Editing a minibinder against a YtkA-like domain-containing protein

The target is a YtkA-like domain-containing protein from Hyphomicrobiales: MTKSLLRLAAALGVFALGAGNARAAINDYAFELVNAQIKTGSGVIGVRLVHRQDGKPVEGAVIFATRLDMAPDDMESMTGAIEPAQSPGPGLYRFKVDLTDEGRWRISIAAKIQGETGTLQGRLIVQATP

The starting minibinder is: EPTYEFDEETLKGKLTDLFGNTVDFTLYKDKIIWTYNGSNLEFDLIAAKIDGDYLYLALKMENGDIYVLKFKKKQ

Here is the predicted structure of the unmutated complex.
Amino acid sequence: MTKSLLRLAAALGVFALGAGNARAAINDYAFELVNAQIKTGSGVIGVRLVHRQDGKPVEGAVIFATRLDMAPDDMESMTGAIEPAQSPGPGLYRFKVDLTDEGRWRISIAAKIQGETGTLQGRLIVQATP
Amino acid sequence: EPTYEFDEETLKGKLTDLFGNTVDFTLYKDKIIWTYNGSNLEFDLIAAKIDGDYLYLALKMENGDIYVLKFKKKQ
């Protein structure tokens, strides 16, 4: 067995989100912020995953990647801690975040949806306030 | 914390997503298929590698983005 070390960057980021030309069916889904503003520092952000047509929560999703950065303020290399937190049910996801600076932060989320091809890639802007 | 179990003879295993959902997976040369609640979720696979206690998957999205996922071996 060859133990070739593929050294992909450990600093993972979801970037190039602006080119998310998902298939039409994947566009039937959306991430939505529960709270778009939190105080600078440690906090919790809620994100709903819904079917656009009726607003109902999506029950069959696998969230496989997240990233938190200050790209909206042109500081994409400024990343923040983002970790899953206890979430109350399908279609509602909570994240513990550390927003180290005031300003606009971007939460990037990638998910697969049961029954759909393609990947849902969401980009949500949260304001960190004093 | 995402974890994995992997059987190198069958190329099948289990992993968890960020929120603790368990999926079954099968590893192929150019893809990895996750099975969750009876549905197959297919990813284009650039590379899969075990380094120490970690499984790394480099996955290519339809728009060309590359995601590198990291899973710790389940104790």
């Amino acid at each position: 067995m060859t133990k070739s070390l593929l050294r992909l960057a450990a600093a993972l980021g979801v970037f190039a989100l602006g080119a998310g030309n998902a298939r039409a069916a994947i566009n039937d889904y959306a991430f939505e912020l529960v709270n778009a503003q939190i105080k600078t520092g440690s906090g919790v952000i809620g994100v709903r995953l819904v079917h656009r047509q009726d607003g109902k929560p999506v029950e069959g999703a696998v969230i496989f990647a997240t990233r938190l950065d200050m790209a909206p303020d042109d500081m994409e290399s400024m990343t923040g801690a983002i970790e899953p937190a206890q979430s109350p049910g399908p279609g509602l996801y909570r994240f513990k975040v550390d927003l180290t600076d005031e300003g606009r932060w971007r939460i990037s989320i990638a998910a697969k949806i049961q029954g759909e091809t393609g990947t849902l890639q969401g980009r949500l802007i949260v304001q960190a306030t004093p | 914390e995402p974890t994995y179990e992997f059987d190198e003879e069958t190329l099948k295993g289990k992993l968890t997503d960020l929120f603790g959902n368990t999926v079954d997976f099968t590893l192929y040369k150019d893809k990895i298929i996750w099975t969750y609640n009876g549905s197959n979720l297919e990813f284009d696979l650039i590379a899969a590698k075990i380094d120490g206690d970690y499984l790394y998957l480099a996955l290519k999205m339809e728009n060309g983005d590359i995601y590198v996922l990291k899973f710790k071996k389940k104790q």

All structures and binding outcomes described here come from computation, not from measurement.

1. Q: What does D51→S, on strand 6 of the binder, do to the starting design?
A: Predicted affinity rises, and the edit is carried forward. Neither aspartate nor serine makes a lasting contact with the target here, so direct contacts do not explain the gain. The binder does shift, which may be what helps: its D17 and E62 gain hydrogen bonds to the backbones of target I63 and T119, respectively, and its L18 reaches target T66.

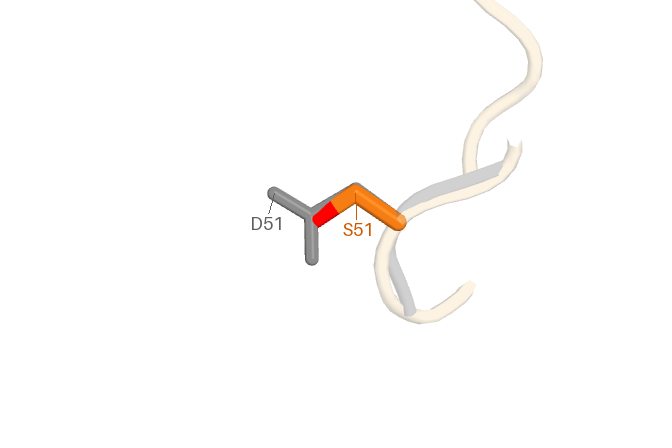
D51→S is shown with the old binder laid onto the new pose, the old side chain gray and the new one orange; target residues, blue in close-ups, are too distant to appear. Dashes in these pictures mark polar contacts in a single prediction; the discussion ignores those that don't recur across predictions.

2. Q: How does N37→W, in a binder loop, compare with the best design so far?
A: It comes out far behind in the prediction and is dropped. N37 hydrogen-bonds through its backbone to target Q114, whereas the tryptophan variant cannot be placed reliably on the target. The bulky ring may not fit this loop, but there are no dependable new contacts to confirm that.

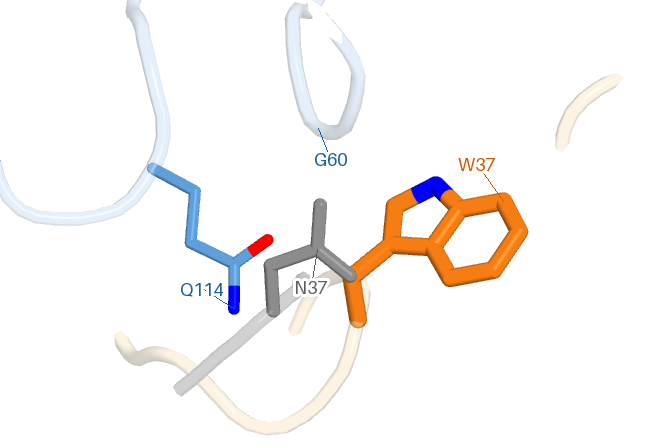
N37→W is shown with target G60 and Q114.

3. Q: What follows from L41→F on binder strand 5?
A: The variant is predicted to bind more tightly and becomes the best design so far. Leucine rests against target V62 and K112; phenylalanine keeps both and extends to I113 and Q114. The pose shifts, and binder Y67 loses contact with target F64. In this setting, the broad nonpolar ring probably covers the patch more fully.

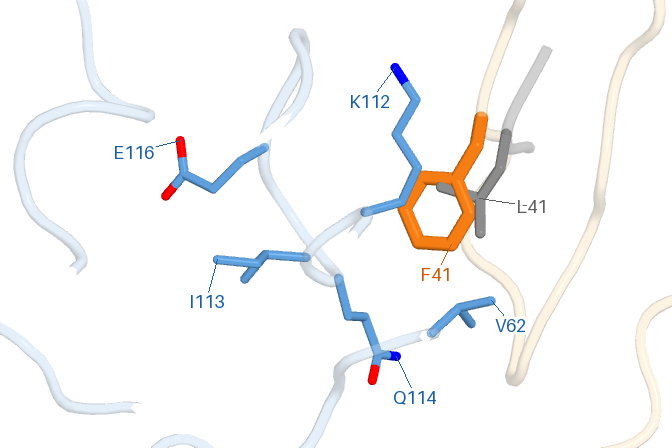
L41→F is shown with target V62, K112, I113, Q114 and E116.

4. Q: What happens when F41→Y adds a hydroxyl to that ring?
A: Predicted affinity falls sharply, so F41 stays. Tyrosine touches the same target residues and adds a hydrogen bond to the backbone of target G60, but the binder moves. Although its Y67 regains target F64, its D17 leaves target V62, and both D17 and L18 lose their hydrogen bonds to the backbone of target I63. Accommodating the hydroxyl seems to cost more than the new bond returns.

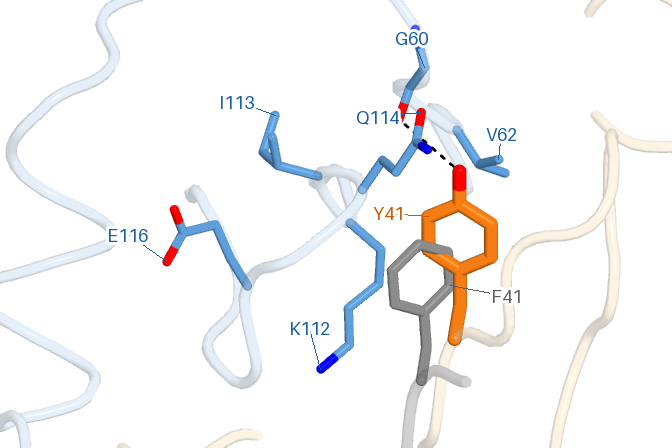
F41→Y is shown with target G60, V62, K112, I113, Q114 and E116.

5. Q: How does the binder fare with the loop edit L18→P?
A: It is predicted to bind much more weakly, and L18 is retained. Leucine lies against target I63, F64, A65 and T66, and its backbone hydrogen-bonds to that of I63. Proline holds none of these contacts. In the shifted pose, binder D17 loses target V62 and I63, while binder F19 trades target I63 for A85. Proline's short, rigid ring and missing backbone NH probably spoil both the packing and the backbone pairing.

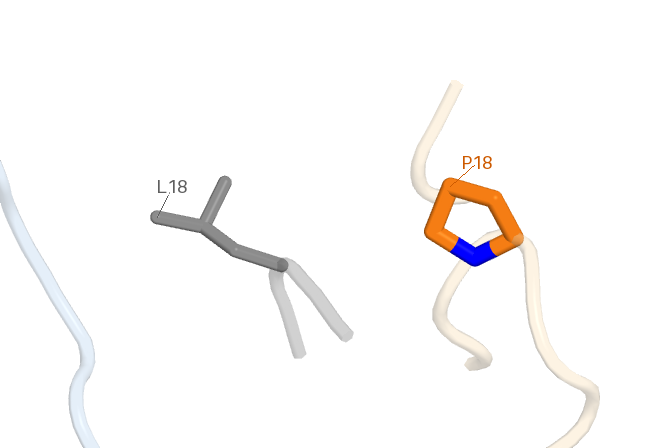
L18→P is shown with the old binder laid onto the new pose and no target residue near enough to draw.

6. Q: What is the effect of D17→L on binder strand 2?
A: The variant comes out ahead in the prediction, and L17 joins S51 and F41 in the best design so far. Leucine keeps the contact with target V62 but gives up aspartate's hydrogen bond to the I63 backbone. Binder L18 gains target P84 while losing T66 and its own backbone bond to I63, and binder V23 leaves target V62. A nonpolar partner for V62, in place of a charge that is costly to bury, plausibly outweighs these losses.

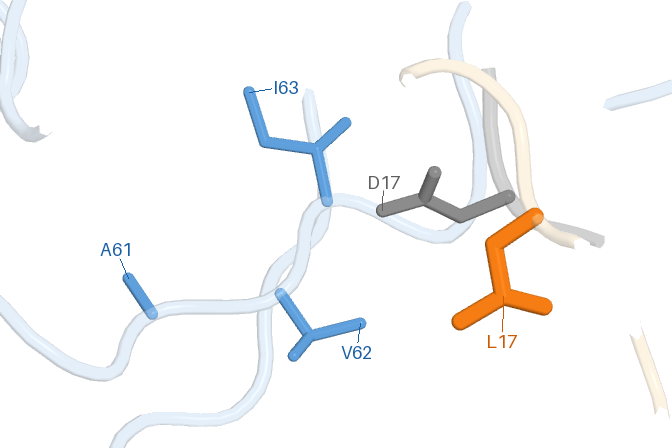
D17→L is shown with target A61, V62 and I63.

7. Q: What comes of D65→S on binder strand 8?
A: Predicted affinity is about the same, and the edit is not kept. Aspartate only grazes target Q121, and serine only grazes Q121 and R123. The negative charge appears to matter little at this edge of the interface.

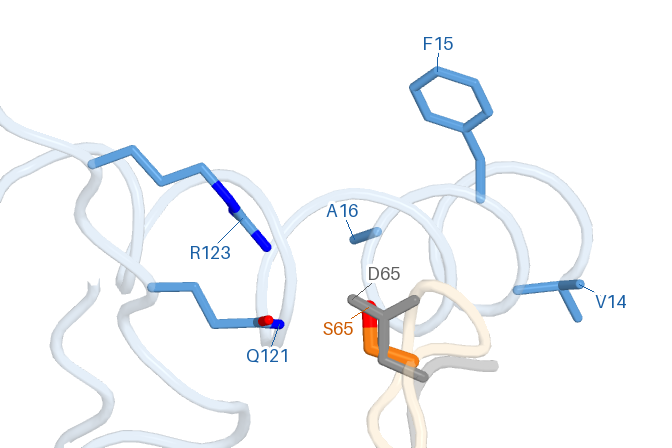
D65→S is shown with target V14, F15, A16, Q121 and R123.

8. Q: What does the prediction make of F41→T on binder strand 5?
A: Predicted affinity falls steeply, and F41 remains. Threonine touches target K112 but loses V62, I113 and Q114. Binder S39 also lets go of target Q114, while binder N37 swaps its backbone bond to Q114 for a side-chain bond and packing, and binder L69 gains target A65. A small, polar, branched side chain probably leaves this patch poorly covered.

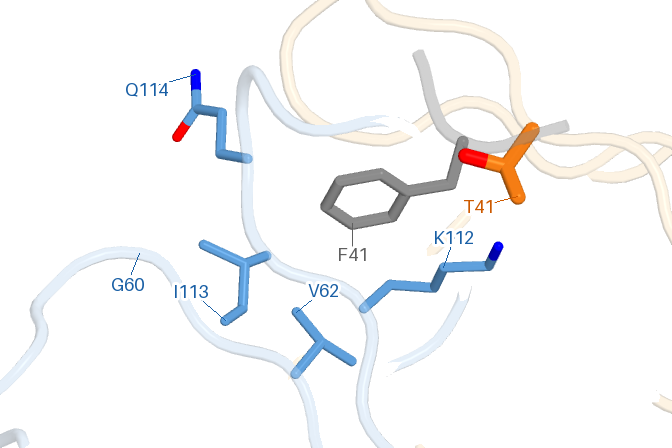
F41→T is shown with target G60, V62, K112, I113 and Q114.

9. Q: Where does V68→K, on binder strand 8, leave the design?
A: It comes out roughly level in the prediction, so V68 stays. Neither residue has a lasting contact with the target, which may be why the added charge is tolerated. Binder Y36 picks up target G60 without evident benefit.

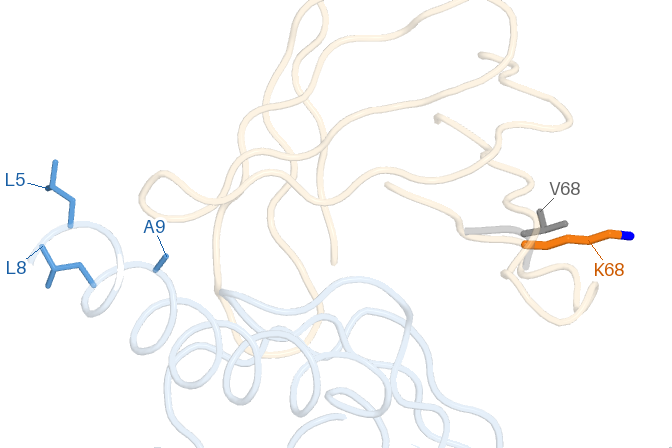
V68→K is shown with target L5, L8 and A9.

10. Q: What about I66→R on the same strand?
A: Predicted affinity hardly moves, and the edit is set aside. Arginine could form a salt bridge, but like isoleucine it finds no steady partner on the target.

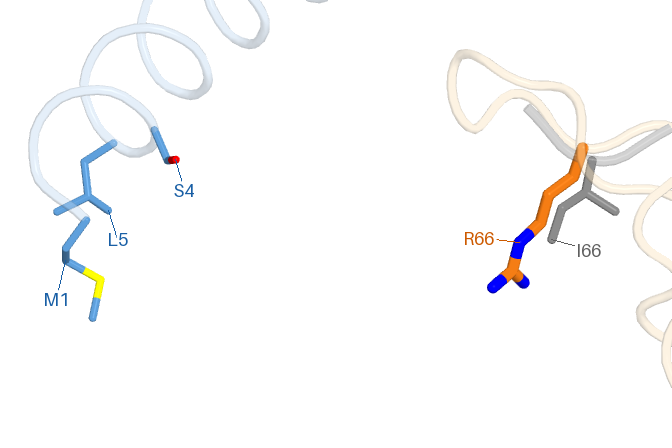
I66→R is shown with target M1, S4 and L5.

11. Q: How does F41→Y fare now that the binder carries L17?
A: The variant is predicted to bind more weakly than the best design so far and is dropped. Tyrosine keeps target K112 and Q114, loses V62 and I113, and this time makes no bond to G60. Its loss in both settings suggests that a polar ring tip suits this site poorly.

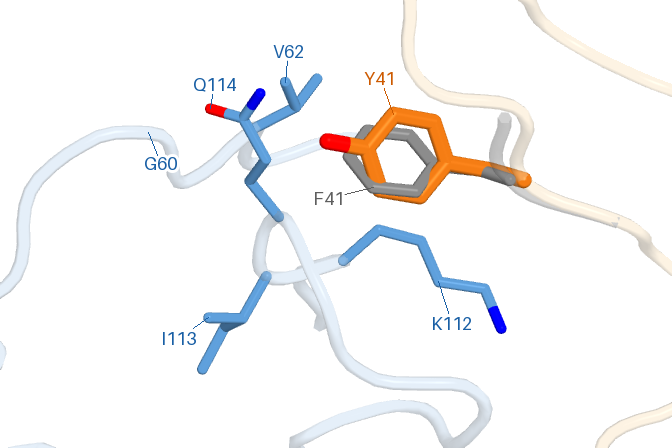
F41→Y is shown with target G60, V62, K112, I113 and Q114.

12. Q: What does N37→L do in its binder loop?
A: The prediction is essentially unchanged, and N37 stays. Leucine preserves the hydrogen bond to target Q114, which uses the binder's backbone and so does not require asparagine. This suggests that tryptophan's trouble here is its size or shape, not the loss of the amide.

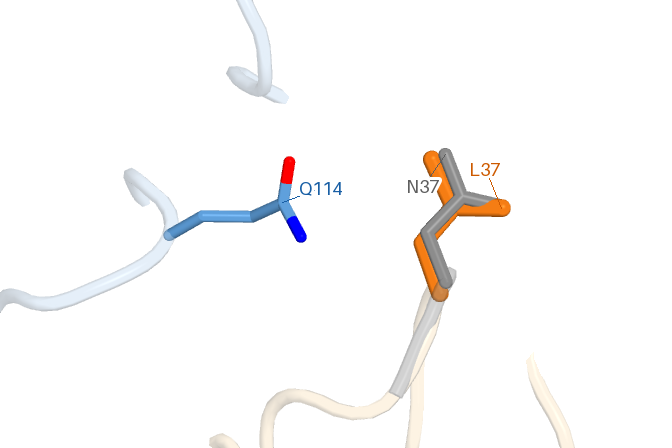
N37→L is shown with target Q114.

13. Q: What results from N63→L, in another binder loop?
A: The variant is predicted to bind about as tightly and is not adopted. Asparagine brushes target Q121, and leucine has no lasting contact. That faint touch apparently contributes little.

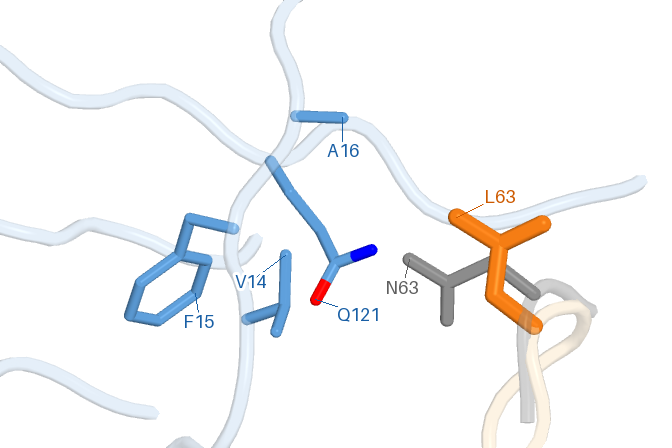
N63→L is shown with target V14, F15, A16 and Q121.

14. Q: How does V68→F on binder strand 8 compare?
A: It roughly ties with the best design so far in the prediction, and V68 remains. The aromatic ring engages the target no more steadily than valine does, so the extra nonpolar surface seems to go unused.

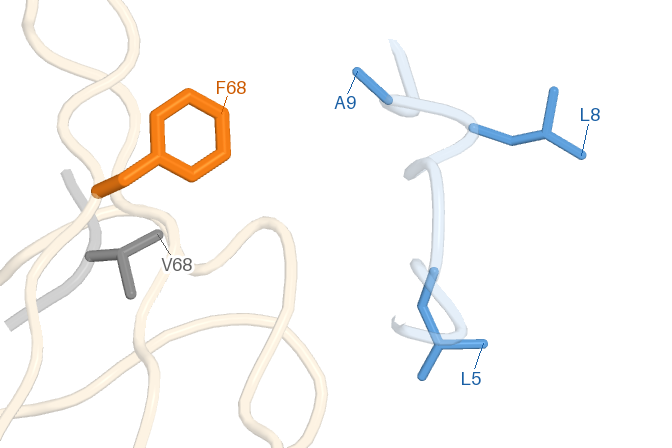
V68→F is shown with target L5, L8 and A9.

15. Q: What happens with D65→M on that strand?
A: Predicted affinity holds about steady, and D65 is kept. Aspartate skims target Q121, and methionine, despite its length, only skims Q121 and R123. As with serine, the contact is probably too marginal to matter.

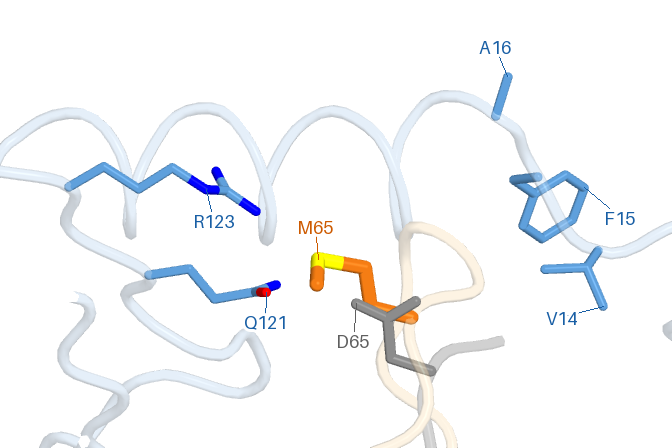
D65→M is shown with target V14, F15, A16, Q121 and R123.

16. Q: What does F41→L, restoring the binder's original residue, do?
A: The variant comes out about even in the prediction, and F41 stays. Leucine retains target K112 but loses V62, I113 and Q114, while binder Y36 gains target G60. The contacts do not explain the tie. Phenylalanine's earlier advantage may depend on the rest of the binder, which now includes L17.

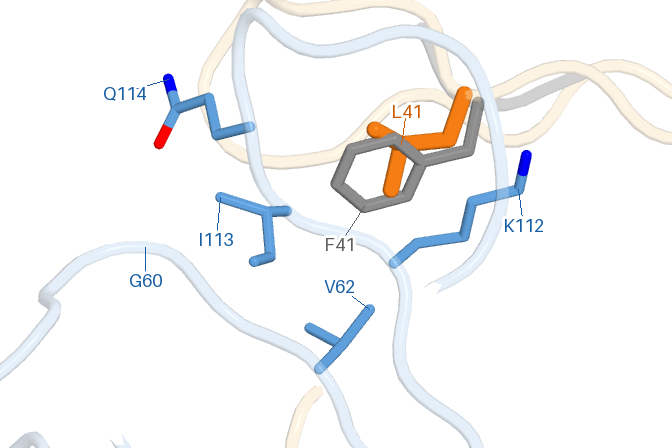
F41→L is shown with target G60, V62, K112, I113 and Q114.

17. Q: What is the outcome of I66→K on binder strand 8?
A: Predicted affinity shows no clear change, so the edit is left out. Neither side chain holds on to the target. Binder L18 loses its contact with target P84, at no apparent cost.

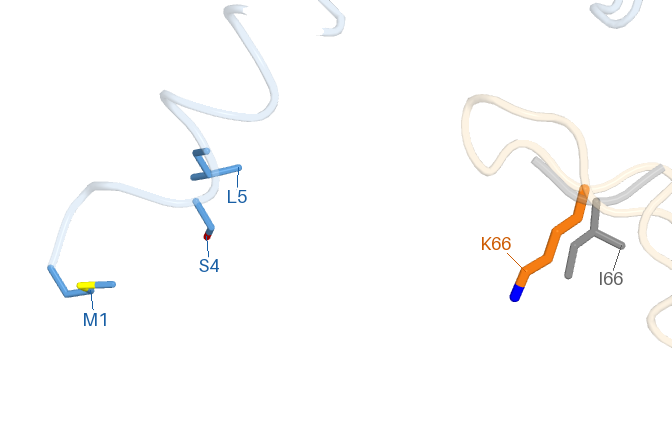
I66→K is shown with target M1, S4 and L5.

18. Q: And if I66→V shortens that side chain?
A: The prediction stays much the same, and I66 is retained. Valine, like isoleucine, makes no persistent target contact, consistent with a position outside the binding surface.

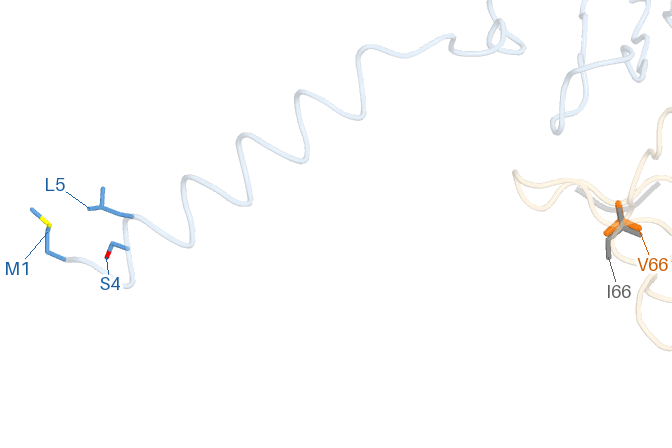
I66→V is shown with target M1, S4 and L5.

19. Q: How does F41→M on binder strand 5 turn out?
A: It is predicted to bind about equally well, and F41 remains. Methionine reaches target V62, K112, I113 and Q114 just as phenylalanine does, and binder Y36 gains target G60. A flexible nonpolar chain can apparently stand in for the ring.

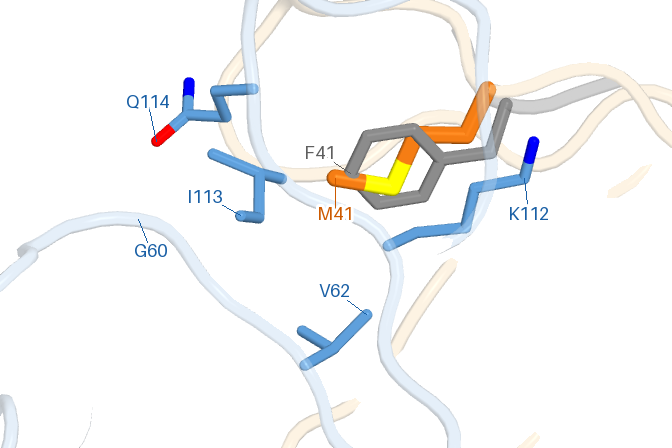
F41→M is shown with target G60, V62, K112, I113 and Q114.

The best design overall is variant 6, which combines D51→S, L41→F and D17→L: EPTYEFDEETLKGKLTLLFGNTVDFTLYKDKIIWTYNGSNFEFDLIAAKISGDYLYLALKMENGDIYVLKFKKKQ

It comes out far ahead of the starting design in the prediction, and its interface is modelled with confidence.

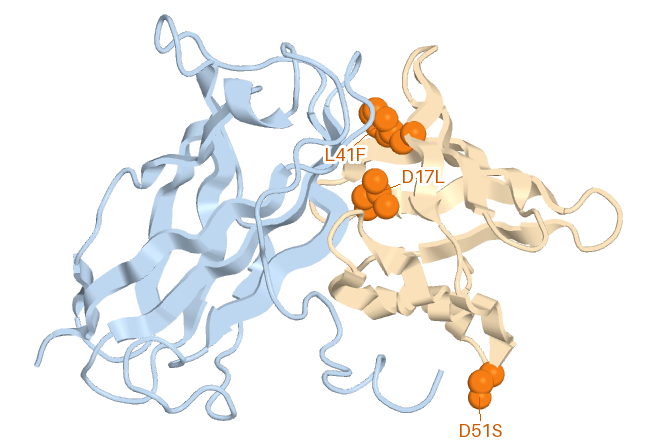
The final complex is shown with the target pale blue, the binder pale orange and the side chains that differ from the start as orange spheres.

Against this target, the predictions favor nonpolar cover for the strand residues V62 to A65 and the neighboring stretch from K112 to Q114. On the binder, that means leucine over aspartate at position 17, against target V62, and leucine at 18, against target F64, A65 and P84. Binder position 41 does best with a sizeable nonpolar side chain: phenylalanine, or about equally methionine or leucine in the final setting. Serine is favored over aspartate at binder position 51, apparently indirectly.

The rest of the modelled interface is largely untested by edits. Binder F19 sits among target I63, P84, Y93 and F95, and binder W34, F43, M61 and L69 surround target F64. Binder Y36 lies on target V62, and binder Y67 on target A65 and A110. Polar links border this core: binder S39 and the backbones of Y36 and N37 bond to target Q114, binder E62 forms a salt bridge with target K112, and binder Y67 bonds to target Q121.

The predictions disfavor proline at binder position 18, tryptophan at 37, and threonine or tyrosine at 41. They are largely indifferent to the edits tried at binder positions 63, 65, 66 and 68, which have little or no contact with the target.